Designing a nanobody against an anti-sigma factor antagonist

The starting design is a 119-residue nanobody that rests its three CDR loops and some framework residues on a mostly helical face of the target, an anti-sigma factor antagonist from Pseudonocardiaceae.

Target: MTAADVVVHAQGSTIEIRLSGEIDLSNSDAVREKIFASISNHLVAVTLDLSEVSYIDSAGLRVLFALTERLRLLQTKCTMIAPPGSPTRRVLEMTGMNSVAELKP

Starting design: EVQLVESGGGVVQPGGSLRLSCAASGFTISDYFMYWYRQAAGIERELIASILDSGLTIYVDSVKGRFTISRDNSENTMYLQMNSLRAEDTGLYYCAAVDFSGRRVNKYWGQGTLVTVSS

This is the structural model for those sequences.
């Protein structure tokens, strides 16, 4: 299983979720489970920090898109942090993530 | 060779409906992320809808509830059903595909089909 970490920091009605490592088909279900376990219906905002993600493929992106749809249904703001010019930022932009989540540096 | 060919564009009155098609060849559409974009005169192409390889559909707010993206894997064709059309929906509509099969991500575009919404 490809190595990835999910670290959650909660502050009131907001949370920050930091992902690191590589996300692919071998671990995407586990990553999804950890992320979605932290989402509750009282949150007003979620920030997903992808700055330490070194690789993400279609399996990982399906998890991120599923998250954006769940948060939209809960009327919870979704922000994703990805450094400008990084491979992860480029993939998020190519796949249209910036149309359904706010991308920050 | 990957090819995407849009069709179904035309002239329609406000409130009307159109169905666009994107016929794909050179790849299996259910293996790719598939997209509809539109471009009005003088502005950049904007994403309006996508259907992922899993079948998950995603819409931008401006079309949600009015447009429906779908696909028919047996015909290797993606569709966009556009209802309740408005003048601001006028533009060139493009399909696109994103290929993740290698470490390098590639994006392919169709030629576009024109939709004109006018009274």
């Amino acid at each position: 299983m490809t190595a990835a970490d999910v670290v959650v920091h909660a502050q009131g009605s907001t949370i920050e979720i930091r992902l690191s490592g590589e996300i692919d088909l071998s671990n995407s279900d586990a990553v999804r489970e950890k992320i979605f376990a932290s989402i509750s219906n009282h949150l007003v905002a979620v920030t997903l920090d992808l700055s330490e993600v070194s690789y993400i493929d279609s399996a990982g992106l399906r998890v991120l898109f599923a998250l954006t749809e769940r948060l939209r249904l809960l009327q919870t703001k979704c922000t994703m942090i990805a450094p400008p010019g990084s491979p992860t930022r480029r993939v998020l932009e190519m796949t249209g993530m910036n149309s359904v989540a706010e991308l920050k540096p | 060779e990957v090819q995407l060919v849009e069709s179904g564009g035309g002239v329609v009155q406000p409130g009307g409906s159109l169905r666009l098609s994107c016929a794909a060849s050179g790849f299996t559409i259910s293996d790719y992320f598939m997209y509809w974009y539109r471009q009005a005169a003088g502005i950049e192409r904007e994403l309006i809808a996508s259907i992922l390889d899993s079948g998950l559909t995603i819409y931008v707010d401006s079309v949600k509830g009015r447009f429906t993206i779908s696909r028919d894997n047996s015909e290797n064709t993606m569709y966009l059903q556009m209802n309740s059309l408005r003048a601001e929906d006028t533009g060139l509509y493009y399909c696109a595909a994103v290929d993740f099969s290698g470490r390098r991500v590639n994006k392919y575009w169709g030629q576009g089909t024109l939709v004109t919404v006018s009274s």

All structures and outcomes here are computed predictions, untested by experiment. Numbering runs sequentially along each chain, without an antibody scheme.

The binder's Phe33 and Phe100 lie against target Ser58, Leu61 and Thr95. CDR2 covers target Arg62 and Phe65, while CDR3 reaches target Met94. Each design makes replacements in the baseline, the best binder so far.

1. Problem: Binder Phe33 touches target Ser58, Leu61, Arg62, Phe65 and Thr95; Arg103 in CDR3 has no stable partner. Does changing phenylalanine 33 to methionine and arginine 103 to phenylalanine disrupt association? Solution: Yes, predicted association suffers greatly, and no reliable pose emerges. Losing the central ring is a likely cause, though neither replacement is tested alone.

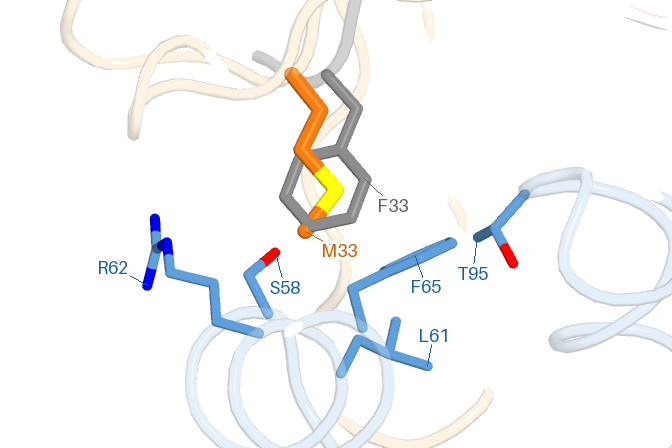
Phenylalanine 33 (gray) to methionine (orange), with target Ser58, Leu61, Arg62, Phe65 and Thr95 (blue). These views use one predicted model apiece and draw its polar contacts as dashes; only those that persist from model to model count as bonds in the text.

2. Problem: Tyr59 in CDR2 grazes target Val100, and Val105 in CDR3 rests on target Met94. Does changing tyrosine 59 to aspartate and valine 105 to glutamate give a stronger or weaker binder? Solution: A much weaker one is predicted, with no dependable placement. Either new charge may be unwelcome beside these nonpolar residues.

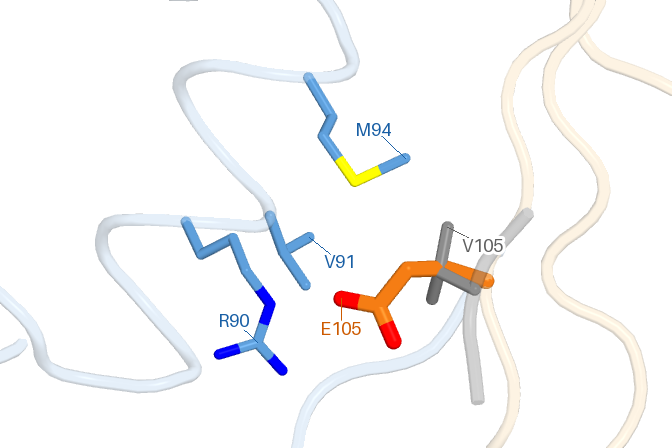
Valine 105 to glutamate, with target Arg90, Val91 and Met94.

3. Problem: Asn106 in CDR3 brushes target Met94. Is asparagine 106 to leucine tolerated without loss of affinity? Solution: Yes, predicted affinity even improves, and this becomes the baseline. Leucine also only brushes that methionine, and binder Ile58 loses target Val100, so the contacts do not explain the gain.

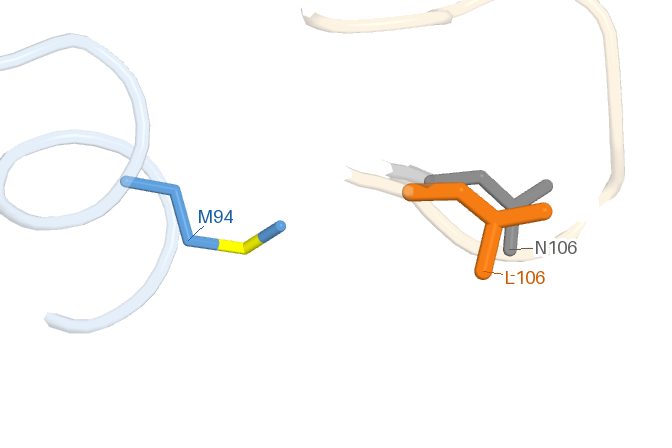
Asparagine 106 to leucine, with target Met94.

4. Problem: Tyr35 in CDR1 presses against target Thr95 and hydrogen-bonds to its backbone. Does tyrosine 35 to asparagine weaken or strengthen association? Solution: It greatly strengthens modelled association and is kept. Asparagine only skims target Met94 and Thr95, but binder Val98, Phe100 and Lys107 gain packing against target Thr95, Val91 and Met94, respectively. Removing the bulky ring probably lets CDR3 settle closer.

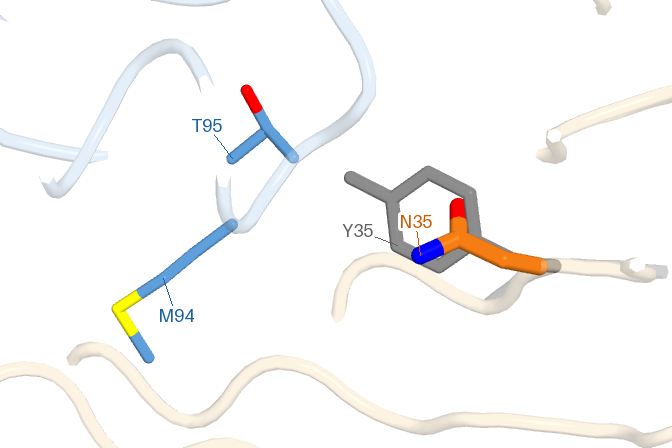
Tyrosine 35 to asparagine, with target Met94 and Thr95.

5. Problem: Binder Val105 now touches target Val91 and Met94, and its backbone hydrogen-bonds to target Arg90. After changing valine 105 to isoleucine, does the binder attach better? Solution: No, it is predicted to attach less well, so valine stays. Isoleucine keeps the packing but loses the hydrogen bond, and binder Phe100 loses target Val91 and Thr95. The extra carbon may displace the loop.

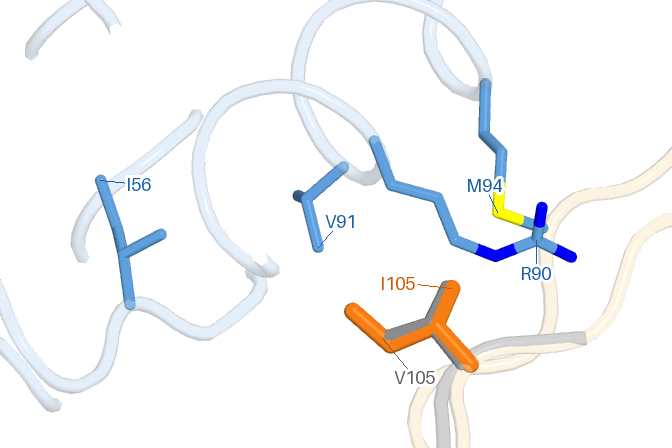
Valine 105 to isoleucine, with target Ile56, Arg90, Val91 and Met94.

6. Problem: Arg104 in CDR3 makes no lasting target contact. Does arginine 104 to lysine disrupt association? Solution: No, predicted association is essentially unaffected, and the baseline stands. Lysine finds no partner either, as might be expected when one positive side chain replaces another outside the interface.

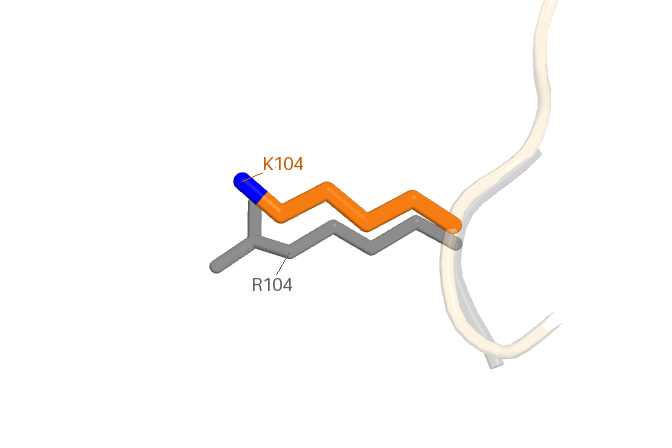
Arginine 104 to lysine, with no target residue near enough to draw.

7. Problem: Ser54 in CDR2 just reaches target Arg62. Does serine 54 to arginine make a stronger or weaker binder? Solution: Neither; predicted binding is about equal, and the replacement is not kept. Arginine lies against target Arg62, and binder Leu56 gains target Ala66. Repulsion between the arginines may cancel the added packing.

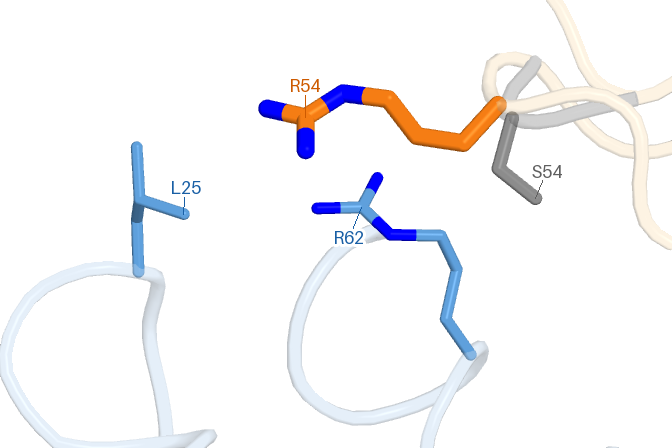
Serine 54 to arginine, with target Leu25 and Arg62.

8. Problem: Lys107 in CDR3 leans on target Met94 and hydrogen-bonds to its backbone. Is lysine 107 to glutamine tolerated? Solution: No, predicted affinity falls sharply. Glutamine keeps the packing without the bond. Binder Phe33 loses target Arg62 and Phe65, and binder Leu47 loses target Ser99. New contacts, including a salt bridge from binder Arg103 to target Glu22, do not compensate, suggesting that lysine anchors the binder's orientation.

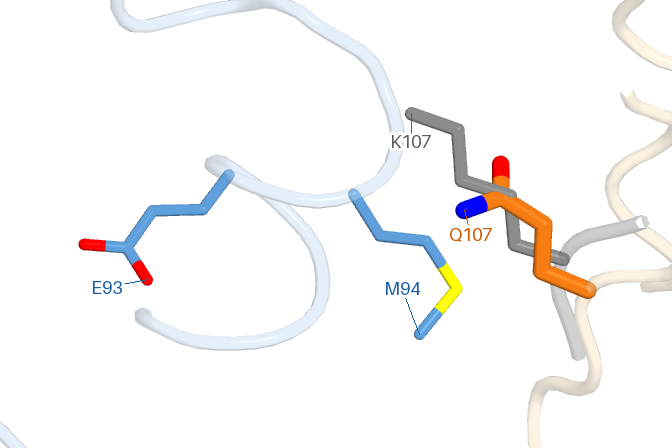
Lysine 107 to glutamine, with target Glu93 and Met94.

9. Problem: Ile58 in CDR2 sits against target Phe65. Does isoleucine 58 to tryptophan weaken or strengthen association? Solution: It greatly weakens computed association, leaving the pose uncertain. The double ring may be too large for this spot.

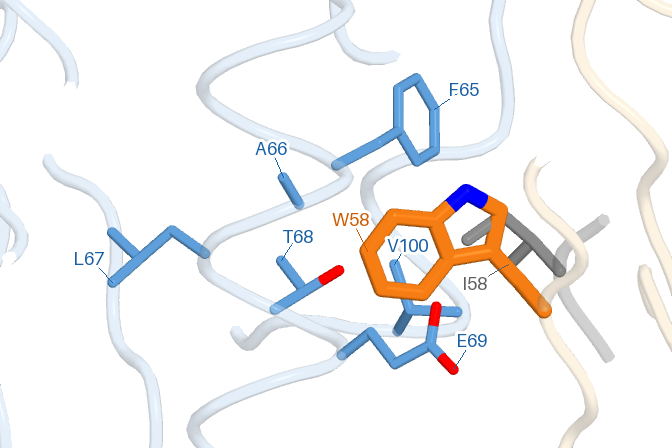
Isoleucine 58 to tryptophan, with target residues including Phe65, Ala66, Glu69 and Val100.

10. Problem: Binder Asn35 skims target Met94 and Thr95, and binder Ser54 grazes target Arg62. After changing asparagine 35 to serine and serine 54 to asparagine, does the binder attach better? Solution: Yes, predicted attachment improves, and both join the baseline. Binder Ser35 has no stable contact, binder Asn54 packs against target Arg62, and binder Leu56 gains target Ala66. Packing without the repulsion of design 7 may help, as may less bulk at 35, but the effects cannot be separated.

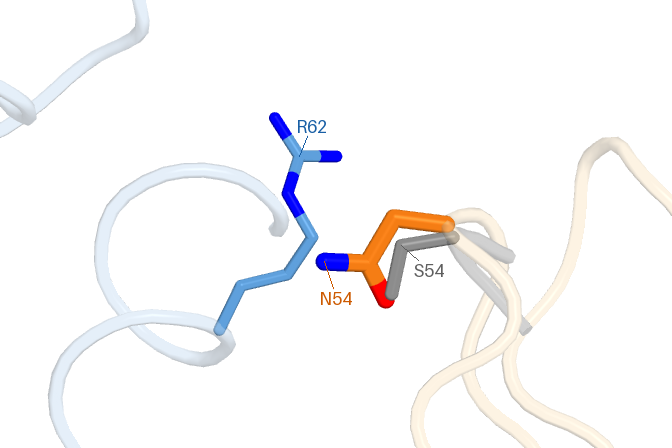
Serine 54 to asparagine, with target Arg62.

11. Problem: Binder Ile58 still rests on target Phe65. Does isoleucine 58 to arginine disrupt association? Solution: Yes, modelled association is severely disrupted. Arginine touches target Phe65 and Val100, but binder Leu56 loses that phenylalanine. A long, charged side chain probably fits this nonpolar patch poorly.

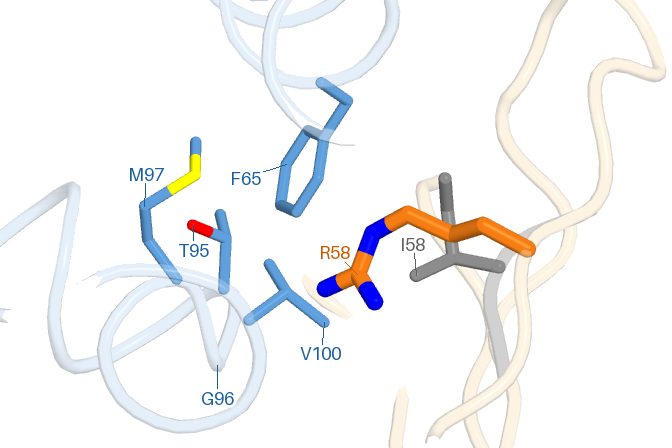
Isoleucine 58 to arginine, with target residues including Phe65, Thr95 and Val100.

12. Problem: Phe33 in CDR1 spans target Ser58, Leu61, Arg62, Phe65 and Thr95. Does phenylalanine 33 to aspartate give a stronger or weaker binder? Solution: A far weaker one is predicted, without a trustworthy pose. Despite the nearby target arginine, a small acid presumably cannot replace the ring's packing and is costly to bury.

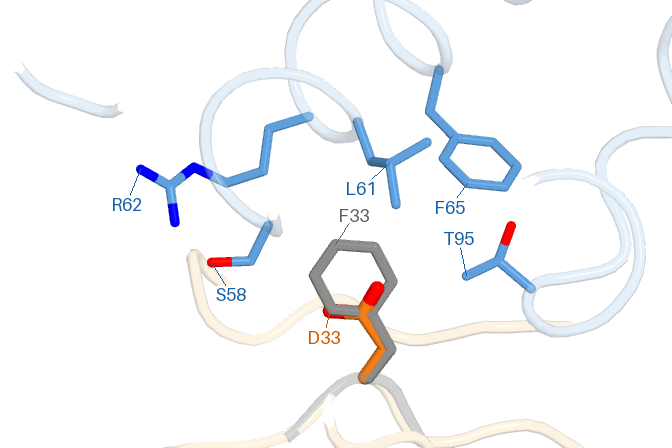
Phenylalanine 33 to aspartate, laid onto the baseline's pose, with target Ser58, Leu61, Arg62, Phe65 and Thr95.

13. Problem: Binder Ile58 meets the ring of target Phe65. Is isoleucine 58 to phenylalanine tolerated without loss of affinity? Solution: No, much predicted affinity is lost. The new ring touches target Phe65 and Ala66, but binder Phe33 loses target Ser58, Leu61 and Arg62. Added bulk seems to lever the central contact away.

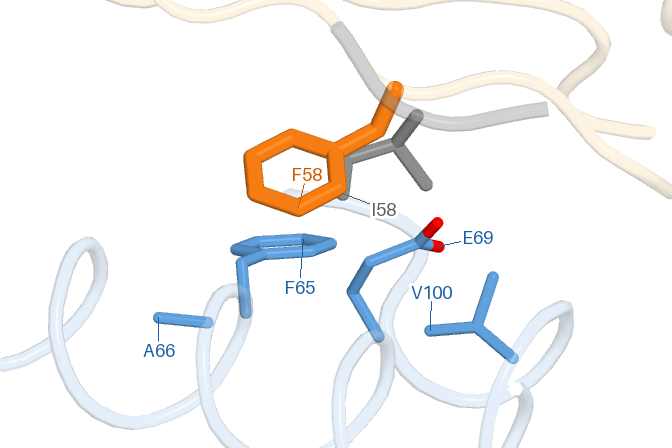
Isoleucine 58 to phenylalanine, with target Phe65, Ala66, Glu69 and Val100.

14. Problem: Target Phe65 is the packing partner of binder Ile58. Does isoleucine 58 to tyrosine weaken or strengthen association? Solution: It weakens predicted association. Tyrosine reaches target Phe65, Ala66 and Glu69, while binder Leu56 loses the first two, again suggesting crowding. The smaller penalty than with phenylalanine may reflect binder Phe33 keeping its contacts.

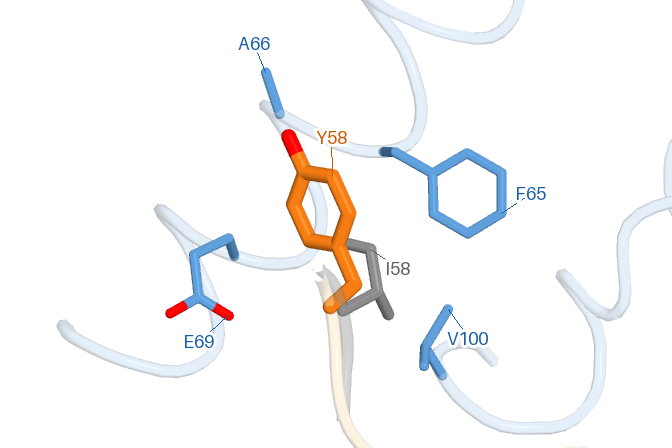
Isoleucine 58 to tyrosine, with target Phe65, Ala66, Glu69 and Val100.

15. Problem: In CDR2, Ser50 brushes target Thr95 and Asn54 lies against target Arg62. After changing serine 50 to histidine and asparagine 54 to tryptophan, does the binder attach better? Solution: No, predicted attachment is far poorer. Histidine touches target Thr95 and hydrogen-bonds to its backbone, tryptophan covers target Arg62 and Phe65, and CDR3 reaches target Glu22 and Tyr55. However, binder Phe33 and Leu52 lose target Arg62, and binder Leu47 loses target Ser99. Either larger residue may tilt the binder.

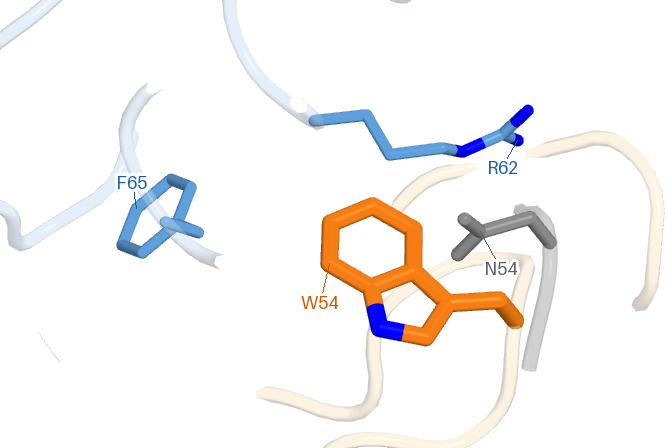
Asparagine 54 to tryptophan, with target Arg62 and Phe65.

16. Problem: Binder Phe33 contacts target Ser58, Leu61, Arg62, Phe65 and Thr95. Does phenylalanine 33 to glutamine disrupt association? Solution: Yes, computed association weakens. Glutamine retains only target Thr95, adding a hydrogen bond to its backbone that apparently cannot repay the lost packing.

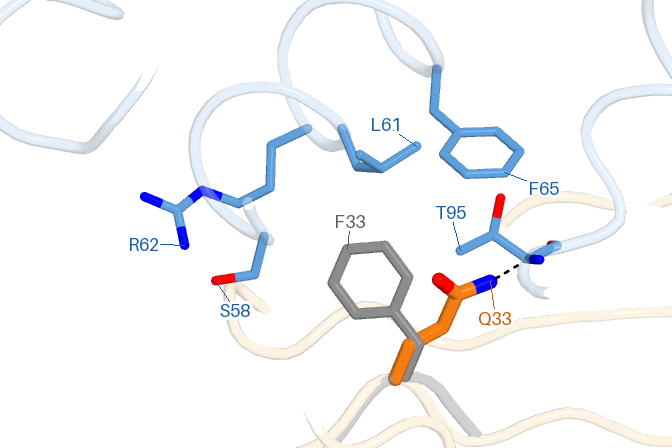
Phenylalanine 33 to glutamine, with target Ser58, Leu61, Arg62, Phe65 and Thr95.

The best overall is design 10, which has a confidently modelled interface and is predicted to bind far better than the start. Its net replacements are tyrosine 35 to serine, serine 54 to asparagine and asparagine 106 to leucine.

Final design: EVQLVESGGGVVQPGGSLRLSCAASGFTISDYFMSWYRQAAGIERELIASILDNGLTIYVDSVKGRFTISRDNSENTMYLQMNSLRAEDTGLYYCAAVDFSGRRVLKYWGQGTLVTVSS

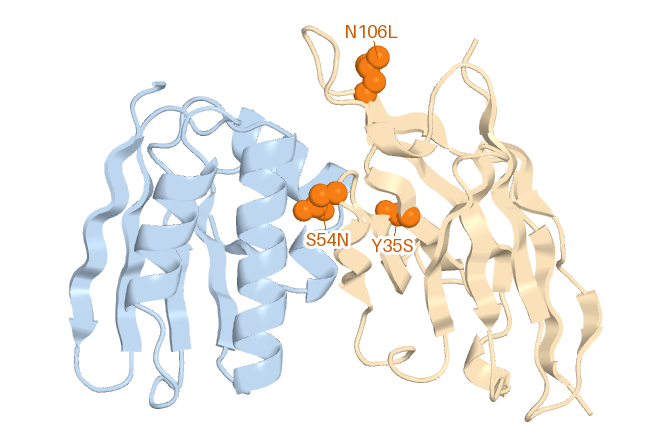
The final complex, with the target pale blue, the binder pale orange and side chains that differ from the start as orange spheres.

Against this target, the predictions favor a broad aromatic contact from binder Phe33, alongside binder Phe100, on the surface around target Leu61 and Thr95. They favor compact, branched nonpolar side chains at binder positions 58 and 105: isoleucine against target Phe65, and valine against target Val91 and Met94. Binder position 107 does better with lysine, which hydrogen-bonds to the backbone of target Met94. Salt bridges from binder Asp53, Asp61 and Lys64 to target Arg62, Arg72 and Glu69, respectively, are present but untested.

The predictions also favor a small residue at binder position 35, leucine at 106 and possibly a modest, neutral side chain at 54. They argue against polar replacements at 33, extra bulk or charge at 58 and 105, and new contacts gained at the expense of the central packing.